Engineer: A phenylalanine on a helix near the target's N-terminus offers its ring to a binder. The target is a Cardinium protein containing the PRC barrel domain of ribosome maturation factor RimM, and its sequence, possibly just one domain, is: MPLYPMELFYEAIQKEQYFPVGTFKKPNGINGGITALFLYKIDEAELVKLPALFVEIDNIKVPYSIKNITLTEHKTIIQLDLIQSKNQAYALRNLPLLLPISLRSTLIKSVTPYSFLVDFLVNDLILGKIGKIETIYCIRDQYIVGVRYQDKELLIPYGKPFVISMDKKARAVTIQLPEGYLAAML

Our first template, a 66-residue minibinder with four helices, is: MSLEEEILEKYIENAGVPPSKRKEVKEKIKEIAKAVERKGLDPEVLKGIKDLGIKFPEIFEIIKKK

This is the structural model for those sequences.
């Protein structure tokens, strides 16, 4: 039983039910900005109003106040008040972006139309077998597939010019990566 | 001053909040705690978390360490 304001605050945060709306990715800039990719098609008007988000660190739900969210043509960049340097942003890399479950209906417009691609094998015209699609991300008006490659996640935009063909019966996607893509993106 | 308030003041001091801002931080945390008790983590409470984080984001570092 919390008798003190901070204990009440802490316990309420830990008792809440959360869902991952997306995942933090690369730091953006030198002042603590970090990009995010979403697991759903998001209501962007509601997203930019979001006051705070949560991250699980060592089994503890930690609140992070949001300074602002910037939407560019290809990116969503989140600035958190506590995260003010590139090194601090890097510590959030690949962690789920959590929200209280009660916000799900407000923020999520729809599920991705490409969920059927999970477990499809990705082959490159030049490099051959890359790996399987594990995750489908939504960002702005784009979709990105997360492919397991050598124990790392390779992000590939699902569309031209990267995707050459998709064969639903074979459960395979054929791609053509630009020269140097693996070195730049891993 | 109550024991509850004394403990909250020590928490704020240990988080590194400058003395000139400690009264404001204390009152905001008390407000948020009351709101959380009444209605959980709804949008109003999340806005309170944002308001606190704008002025004193270090408060949340202690949650991480617990």
């Amino acid at each position: 039983m919390p008798l003190y304001p901070m204990e009440l605050f802490y316990e309420a945060i830990q008792k809440e039910q959360y869902f991952p709306v997306g995942t933090f990715k690369k730091p953006n800039g030198i002042n603590g900005g970090i990009t995010a990719l979403f697991l759903y098609k998001i209501d962007e008007a509601e997203l930019v109003k979001l006051p705070a988000l949560f991250v699980e660190i060592d089994n503890i739900k930690v609140p992070y106040s949001i300074k602002n969210i910037t939407l560019t043509e290809h990116k969503t960049i989140i600035q958190l008040d506590l995260i003010q340097s590139k090194n601090q942003a890097y510590a959030l890399r690949n962690l789920p972006l959590l929200l209280p479950i009660s916000l799900r209906s407000t923020l999520i417009k729809s599920v991705t139309p490409y969920s059927f691609l999970v477990d499809f094998l990705v082959n490159d015209l030049i490099l051959g077998k890359i790996g399987k699609i594990e995750t489908i991300y939504c960002i702005r008006d784009q979709y990105i597939v997360g492919v397991r490659y050598q124990d790392k996640e390779l992000l590939i935009p699902y569309g031209k010019p990267f995707v050459i063909s998709m064969d639903k019966k074979a459960r395979a996607v054929t791609i053509q990566l630009p020269e140097g893509y693996l070195a730049a993106m891993l | 001053m109550s024991l509850e308030e004394e403990i909250l003041e020590k928490y704020i001091e240990n988080a590194g909040v400058p003395p000139s801002k400690r009264k404001e931080v204390k009152e905001k945390i008390k407000e948020i705690a009351k709101a959380v008790e009444r209605k959980g983590l709804d949008p109003e409470v999340l806005k309170g978390i944002k308001d606190l984080g704008i002025k004193f984001p270090e408060i949340f570092e202690i949650i991480k360490k617990k």

Analyst: That ring is target Phe9, met by binder Ile32, Ile49 and Phe60. These structures and outcomes are model predictions, so experiments might disagree.

Engineer: Every swap is in the binder. Does a mutant with lysine in place of Ile32, glycine in place of Leu41, leucine in place of Glu58 and phenylalanine in place of Lys64 strengthen or weaken the predicted complex?

Analyst: It weakens it greatly, leaving no reliable pose. Ile32 lies against target Phe9, and loop residue Leu41 against target Glu16, Tyr18, Phe54 and Pro100. Adding charge at one and removing the side chain at the other probably costs hydrophobic contact, though no swap is isolated.

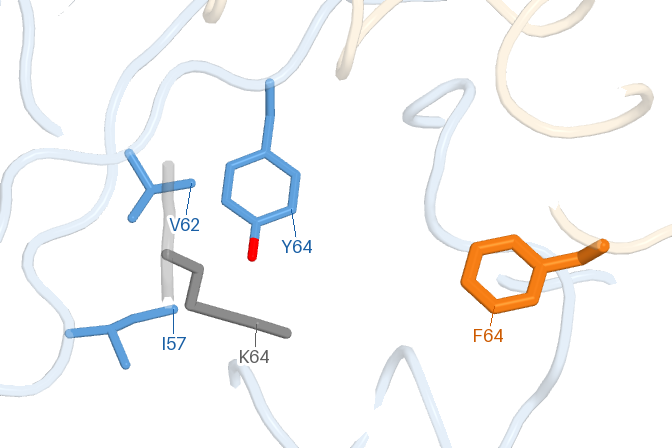
Phenylalanine in place of Lys64 near target Ile57, Val62 and Tyr64, with the old side chain gray, the new orange and the target blue. Each close-up shows one of several predicted models, with close polar atoms joined by dashes; the text goes by what most predictions agree on, which may be fewer bonds.

Engineer: Would leucine in place of Ile49 and phenylalanine in place of Lys66 leave binding unaffected?

Analyst: No, predicted binding drops steeply. Lys66 has no lasting contact, while Ile49, on the third helix, meets target Phe9. Leucine's different branching may fit poorly, but the contacts hardly explain so large a loss.

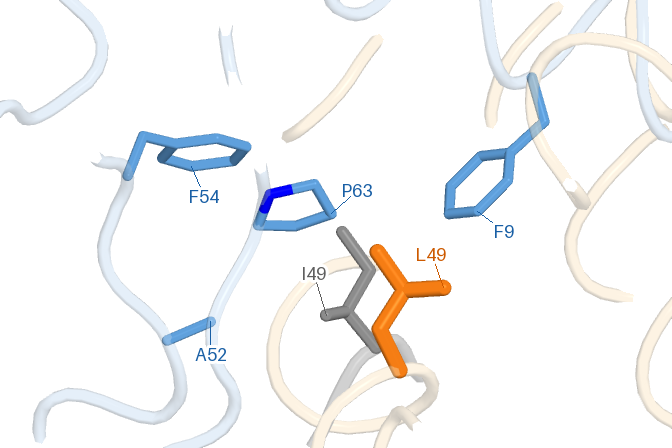
Leucine in place of Ile49, with target Phe9, Ala52, Phe54 and Pro63.

Engineer: With tryptophan in place of Ile7, leucine in place of Glu37 and phenylalanine in place of Lys64, is binding less or more avid than the template's?

Analyst: Far less avid, as modelled, with no settled placement. Ile7 rests on target Tyr4, where tryptophan may be too bulky. Glu37 and Lys64 only graze the target.

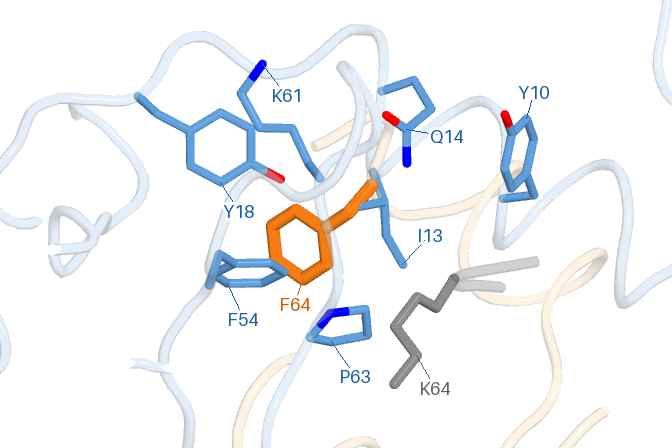
Phenylalanine in place of Lys64, with target Tyr10, Ile13 and Pro63.

Engineer: Classify the effect on affinity of valine in place of Glu58, glutamine in place of Glu61 and alanine in place of Lys64.

Analyst: Strongly affinity-reducing, by prediction. Of these fourth-helix residues, only Glu61 makes firm contact, with target Leu82. Glutamine is similar in size, so the contacts leave this unexplained.

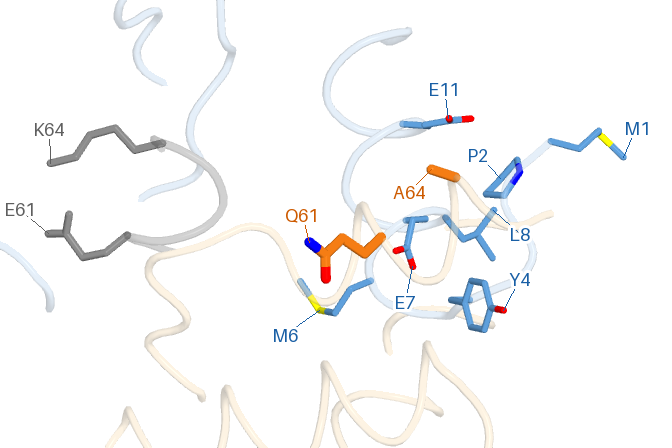
Alanine in place of Lys64 and glutamine in place of Glu61, with target Tyr4, Met6 and Glu7.

Engineer: Assess whether arginine in place of Glu4, isoleucine in place of Glu58 and histidine in place of Lys64 damage binding.

Analyst: They do; computed binding suffers badly. Glu4 just brushes target Leu3 and Tyr4, and the others contribute little contact. Altered charge or helix stability could matter, but the cause is unclear.

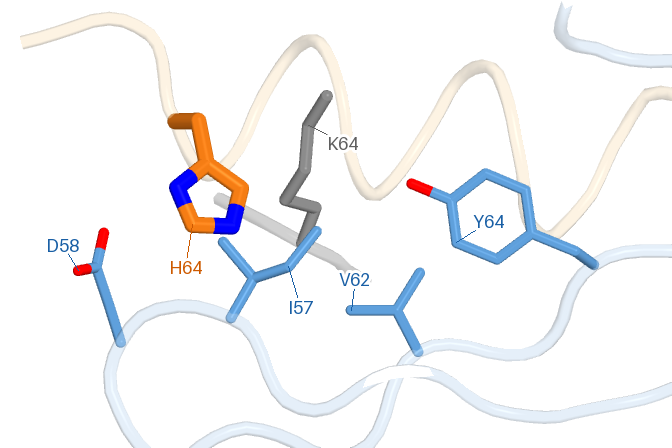
Histidine in place of Lys64, with target Ile57, Asp58, Val62 and Tyr64.

Engineer: Do methionine in place of Leu8 and Lys47, glutamate in place of Lys50 and valine in place of Ile59 strengthen or weaken the complex?

Analyst: Neither, by prediction, so the template stays. The binder sits differently, however. Leu8's contact with target Pro5 goes, as do Lys50's with target Pro51 and Ser65, and none of the new residues touches steadily.

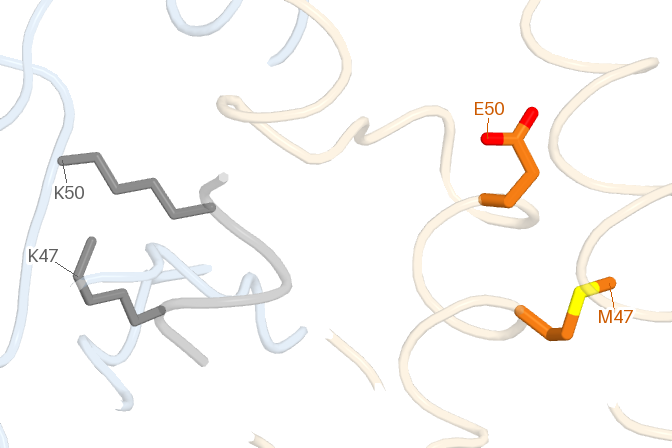
Glutamate in place of Lys50 and methionine in place of Lys47, with no target residue near enough to draw.

Engineer: Is binding unaffected by lysine in place of Leu41, alanine in place of Glu61 and leucine in place of Lys64?

Analyst: No, it is expected to fall sharply, and the pose becomes uncertain. Lysine probably suits Leu41's largely aromatic patch poorly, and alanine has less reach toward target Leu82.

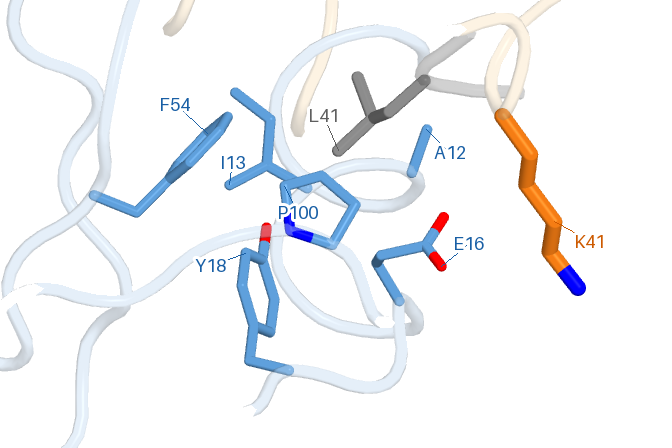
Lysine in place of Leu41, with target Glu16, Tyr18, Phe54 and Pro100.

Engineer: Does the mutant with tryptophan in place of Ile29, alanine in place of Gly53 and lysine in place of Glu58 bind less or more avidly?

Analyst: Much less avidly, in the prediction. Ile29, on the second helix, sits against target Met6, where tryptophan may crowd the interface. Gly53 only skims target Ser65 and Asp81, and no dependable pose shows what alanine does.

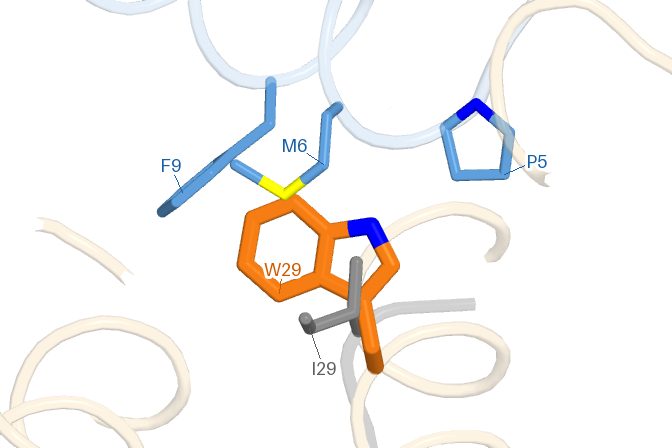
Tryptophan in place of Ile29, with target Pro5, Met6 and Phe9.

Engineer: How would you classify lysine in place of Ala33, leucine in place of Ile59 and isoleucine in place of Phe60?

Analyst: As heavily reducing predicted affinity. Phe60 spans target Phe9 and Pro63, and isoleucine lacks its flat ring. Lysine might also crowd target Leu8, which Ala33 lightly touches.

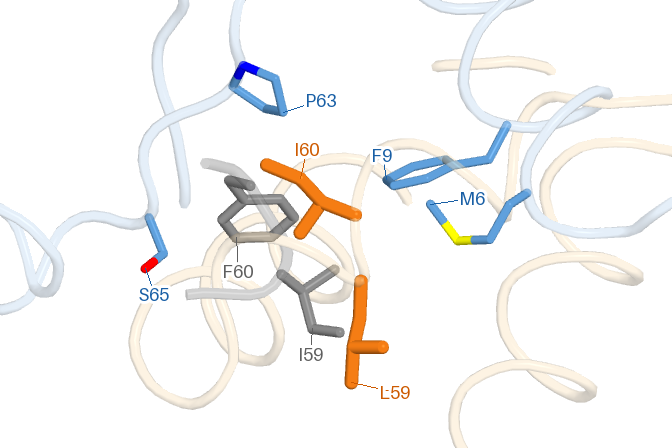
Isoleucine in place of Phe60 and leucine in place of Ile59, with target Met6, Phe9 and Pro63.

Engineer: Do glutamate in place of Lys47 and asparagine in place of Gly53 damage binding?

Analyst: They don't; predicted binding improves, and this becomes the template. Glu47 settles against target Pro51, which lysine only grazed. Asn53 hydrogen-bonds to target Ser65, including its backbone, and leans on target Leu82. An amide can both donate and accept hydrogen bonds, which plausibly suits this polar spot, though the swaps share the credit. Binder Ile54 also gains contact with target Asp81.

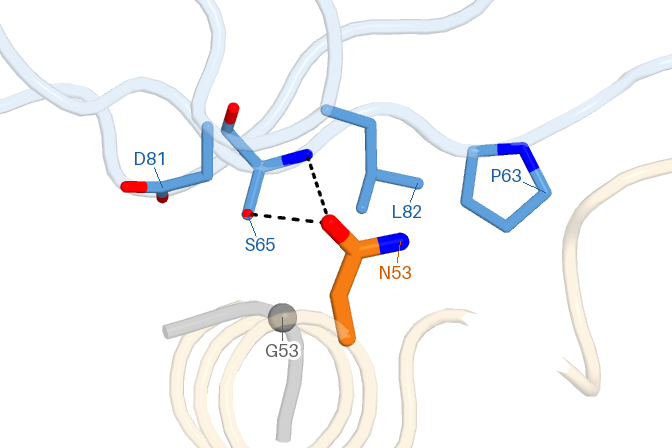
Asparagine in place of Gly53, with target Pro63, Ser65, Asp81 and Leu82.

Engineer: Is the complex stronger or weaker with valine in place of Glu4 and Lys50, isoleucine in place of Leu41 and histidine in place of Ile54?

Analyst: Far weaker, as computed. Lys50 now hydrogen-bonds to the backbone of target Ile66, which valine's side chain cannot do. Reshaping positions 41 and 54 may disturb their packing too.

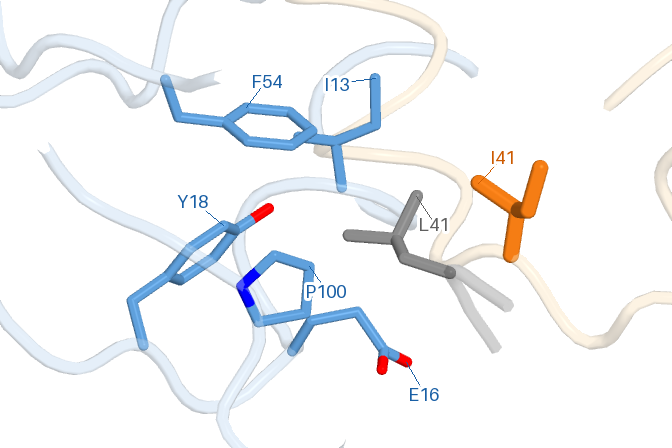
Isoleucine in place of Leu41, with target Ile13, Tyr18, Phe54 and Pro100.

Engineer: Would methionine in place of Glu4, glutamate in place of Leu8 and Ser20, and alanine in place of Glu24 leave binding unchanged?

Analyst: No, predicted binding rises, and all four swaps enter the template. Where Leu8 met only target Pro5, Glu8 lies along target Tyr4, Pro5 and Met6 and hydrogen-bonds to that methionine's backbone. Backbone NH groups near a helix's start are good partners for a carboxylate, so this is a likely contributor. Met4 scarcely touches the target, positions 20 and 24 make no steady contact, and Ile54 loses its contact.

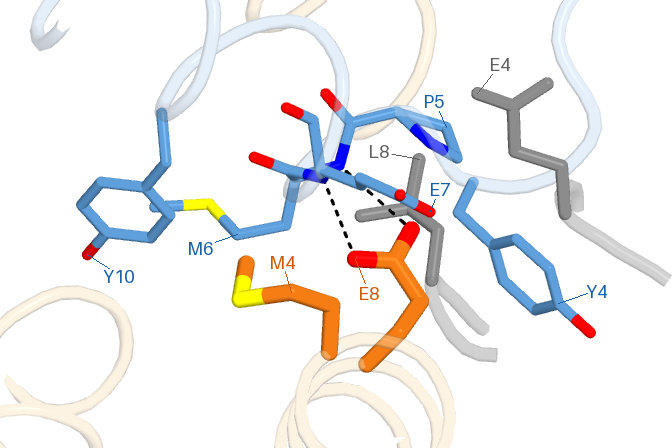
Glutamate in place of Leu8 and methionine in place of Glu4, with target Tyr4, Pro5, Met6 and Glu7.

Engineer: Is binding less or more avid with aspartate in place of Glu8, isoleucine in place of Glu47 and proline in place of Ile49?

Analyst: Far less avid, the prediction says, with no trustworthy pose. Aspartate may be too short to reach the backbone of target Met6, and proline could distort the third helix where it meets target Phe9.

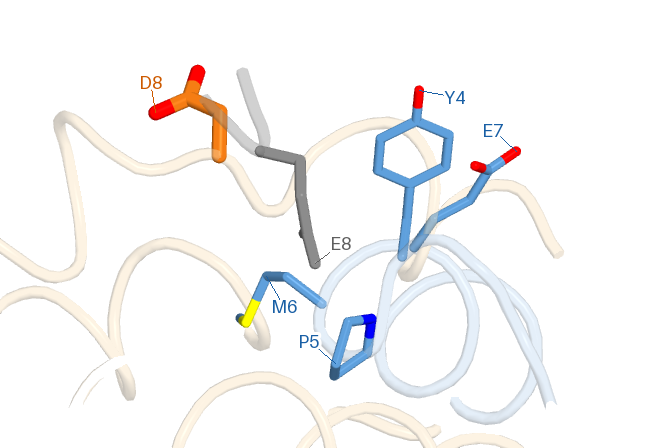
Aspartate in place of Glu8, with target Tyr4, Pro5, Met6 and Glu7.

Engineer: Classify arginine in place of Leu41, valine in place of Leu46 and tyrosine in place of Lys64.

Analyst: Severely affinity-reducing, as modelled. Both leucines press on target Phe54, so a charged replacement and a shorter one probably undermine the same patch. Lys64 here rests on target Ile57 and Tyr64, but tyrosine's effect can't be separated.

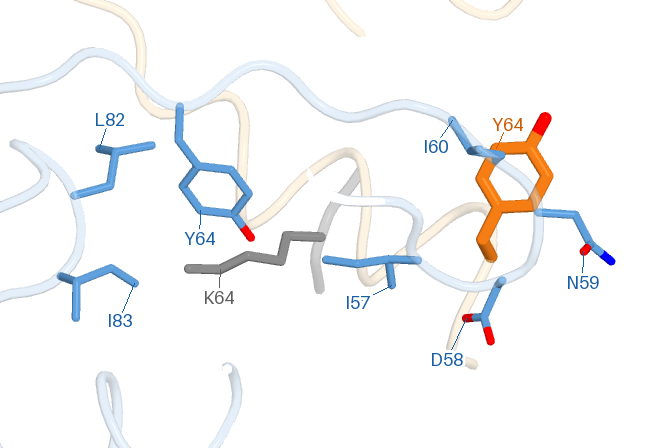
Tyrosine in place of Lys64, with target Ile57, Ile60 and Tyr64.

Engineer: Assess whether tyrosine in place of Met4, lysine in place of Glu5 and phenylalanine in place of Lys64 damage binding.

Analyst: They don't; computed binding improves, and the template takes these swaps. Binder Tyr4 now lies against target Tyr4, and Lys5 keeps glutamate's contact there. Phe64 trades lysine's partners for target Phe9, Tyr10, Ile13, Val62 and Pro63, a hydrophobic cluster that should suit a ring. It also appears in earlier mutants that fare badly, so any benefit seems to depend on the rest of the binder.

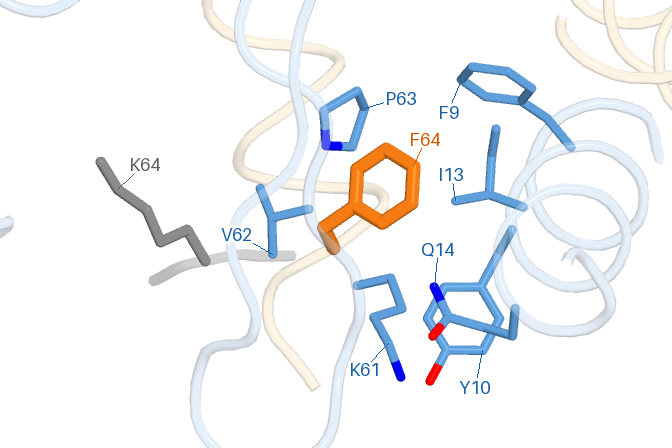
Phenylalanine in place of Lys64, with target Phe9, Tyr10, Ile13, Val62 and Pro63.

Engineer: Do serine in place of Glu47, methionine in place of Phe60, tryptophan in place of Phe64 and leucine in place of Lys66 strengthen or weaken the complex?

Analyst: They weaken the predicted complex greatly. Both phenylalanines touch target Phe9 and Pro63; methionine removes one ring, and tryptophan may overfill the other's space. Contacts with target Pro51 and Ile60, from Glu47 and Lys66, could also suffer.

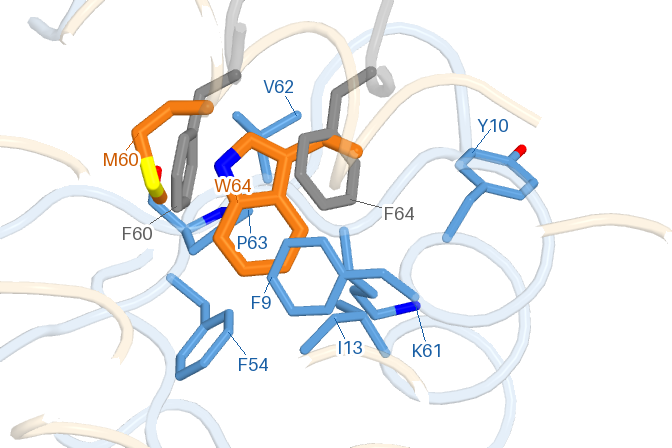
Tryptophan in place of Phe64 and methionine in place of Phe60, with target Phe9, Tyr10, Ile13 and Pro63.

Engineer: Which design is best overall?

Analyst: The template carrying Tyr4, Lys5, Glu8, Glu20, Ala24, Glu47, Asn53 and Phe64. It is predicted to bind far better than the start, with a confident interface: MSLYKEIEEKYIENAGVPPEKRKAVKEKIKEIAKAVERKGLDPEVLEGIKDLNIKFPEIFEIIFKK

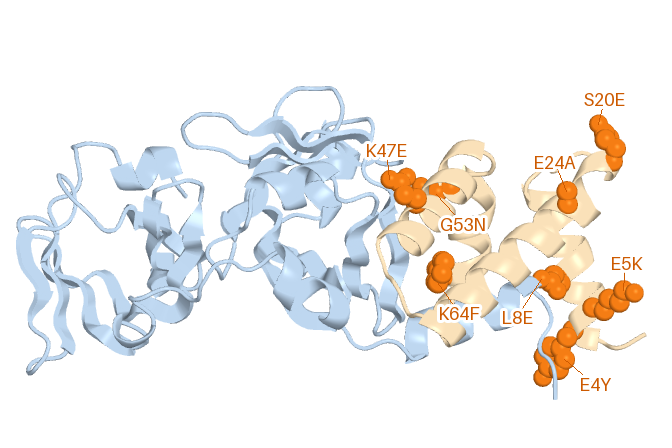
The final complex, with the target pale blue, the binder pale orange and side chains that differ from the start as orange spheres.

Engineer: What does this target want from a binder?

Analyst: The predictions favor aliphatic side chains at binder positions 29, 32 and 49 and phenylalanines at 60 and 64, all around target Phe9, plus leucines at 41 and 46 against target Phe54. At the edges, they favor an aromatic ring at 4 and hydrogen-bonding side chains: Glu8 for the backbone of target Met6, Lys50 for that of target Ile66, and Asn53 for target Ser65.

They argue against charge, extra bulk or shortening at the hydrophobic positions, and against proline in the third helix. Even conservative swaps there appear in mutants that fare badly, although every mutant combines swaps, so each individual preference remains an inference.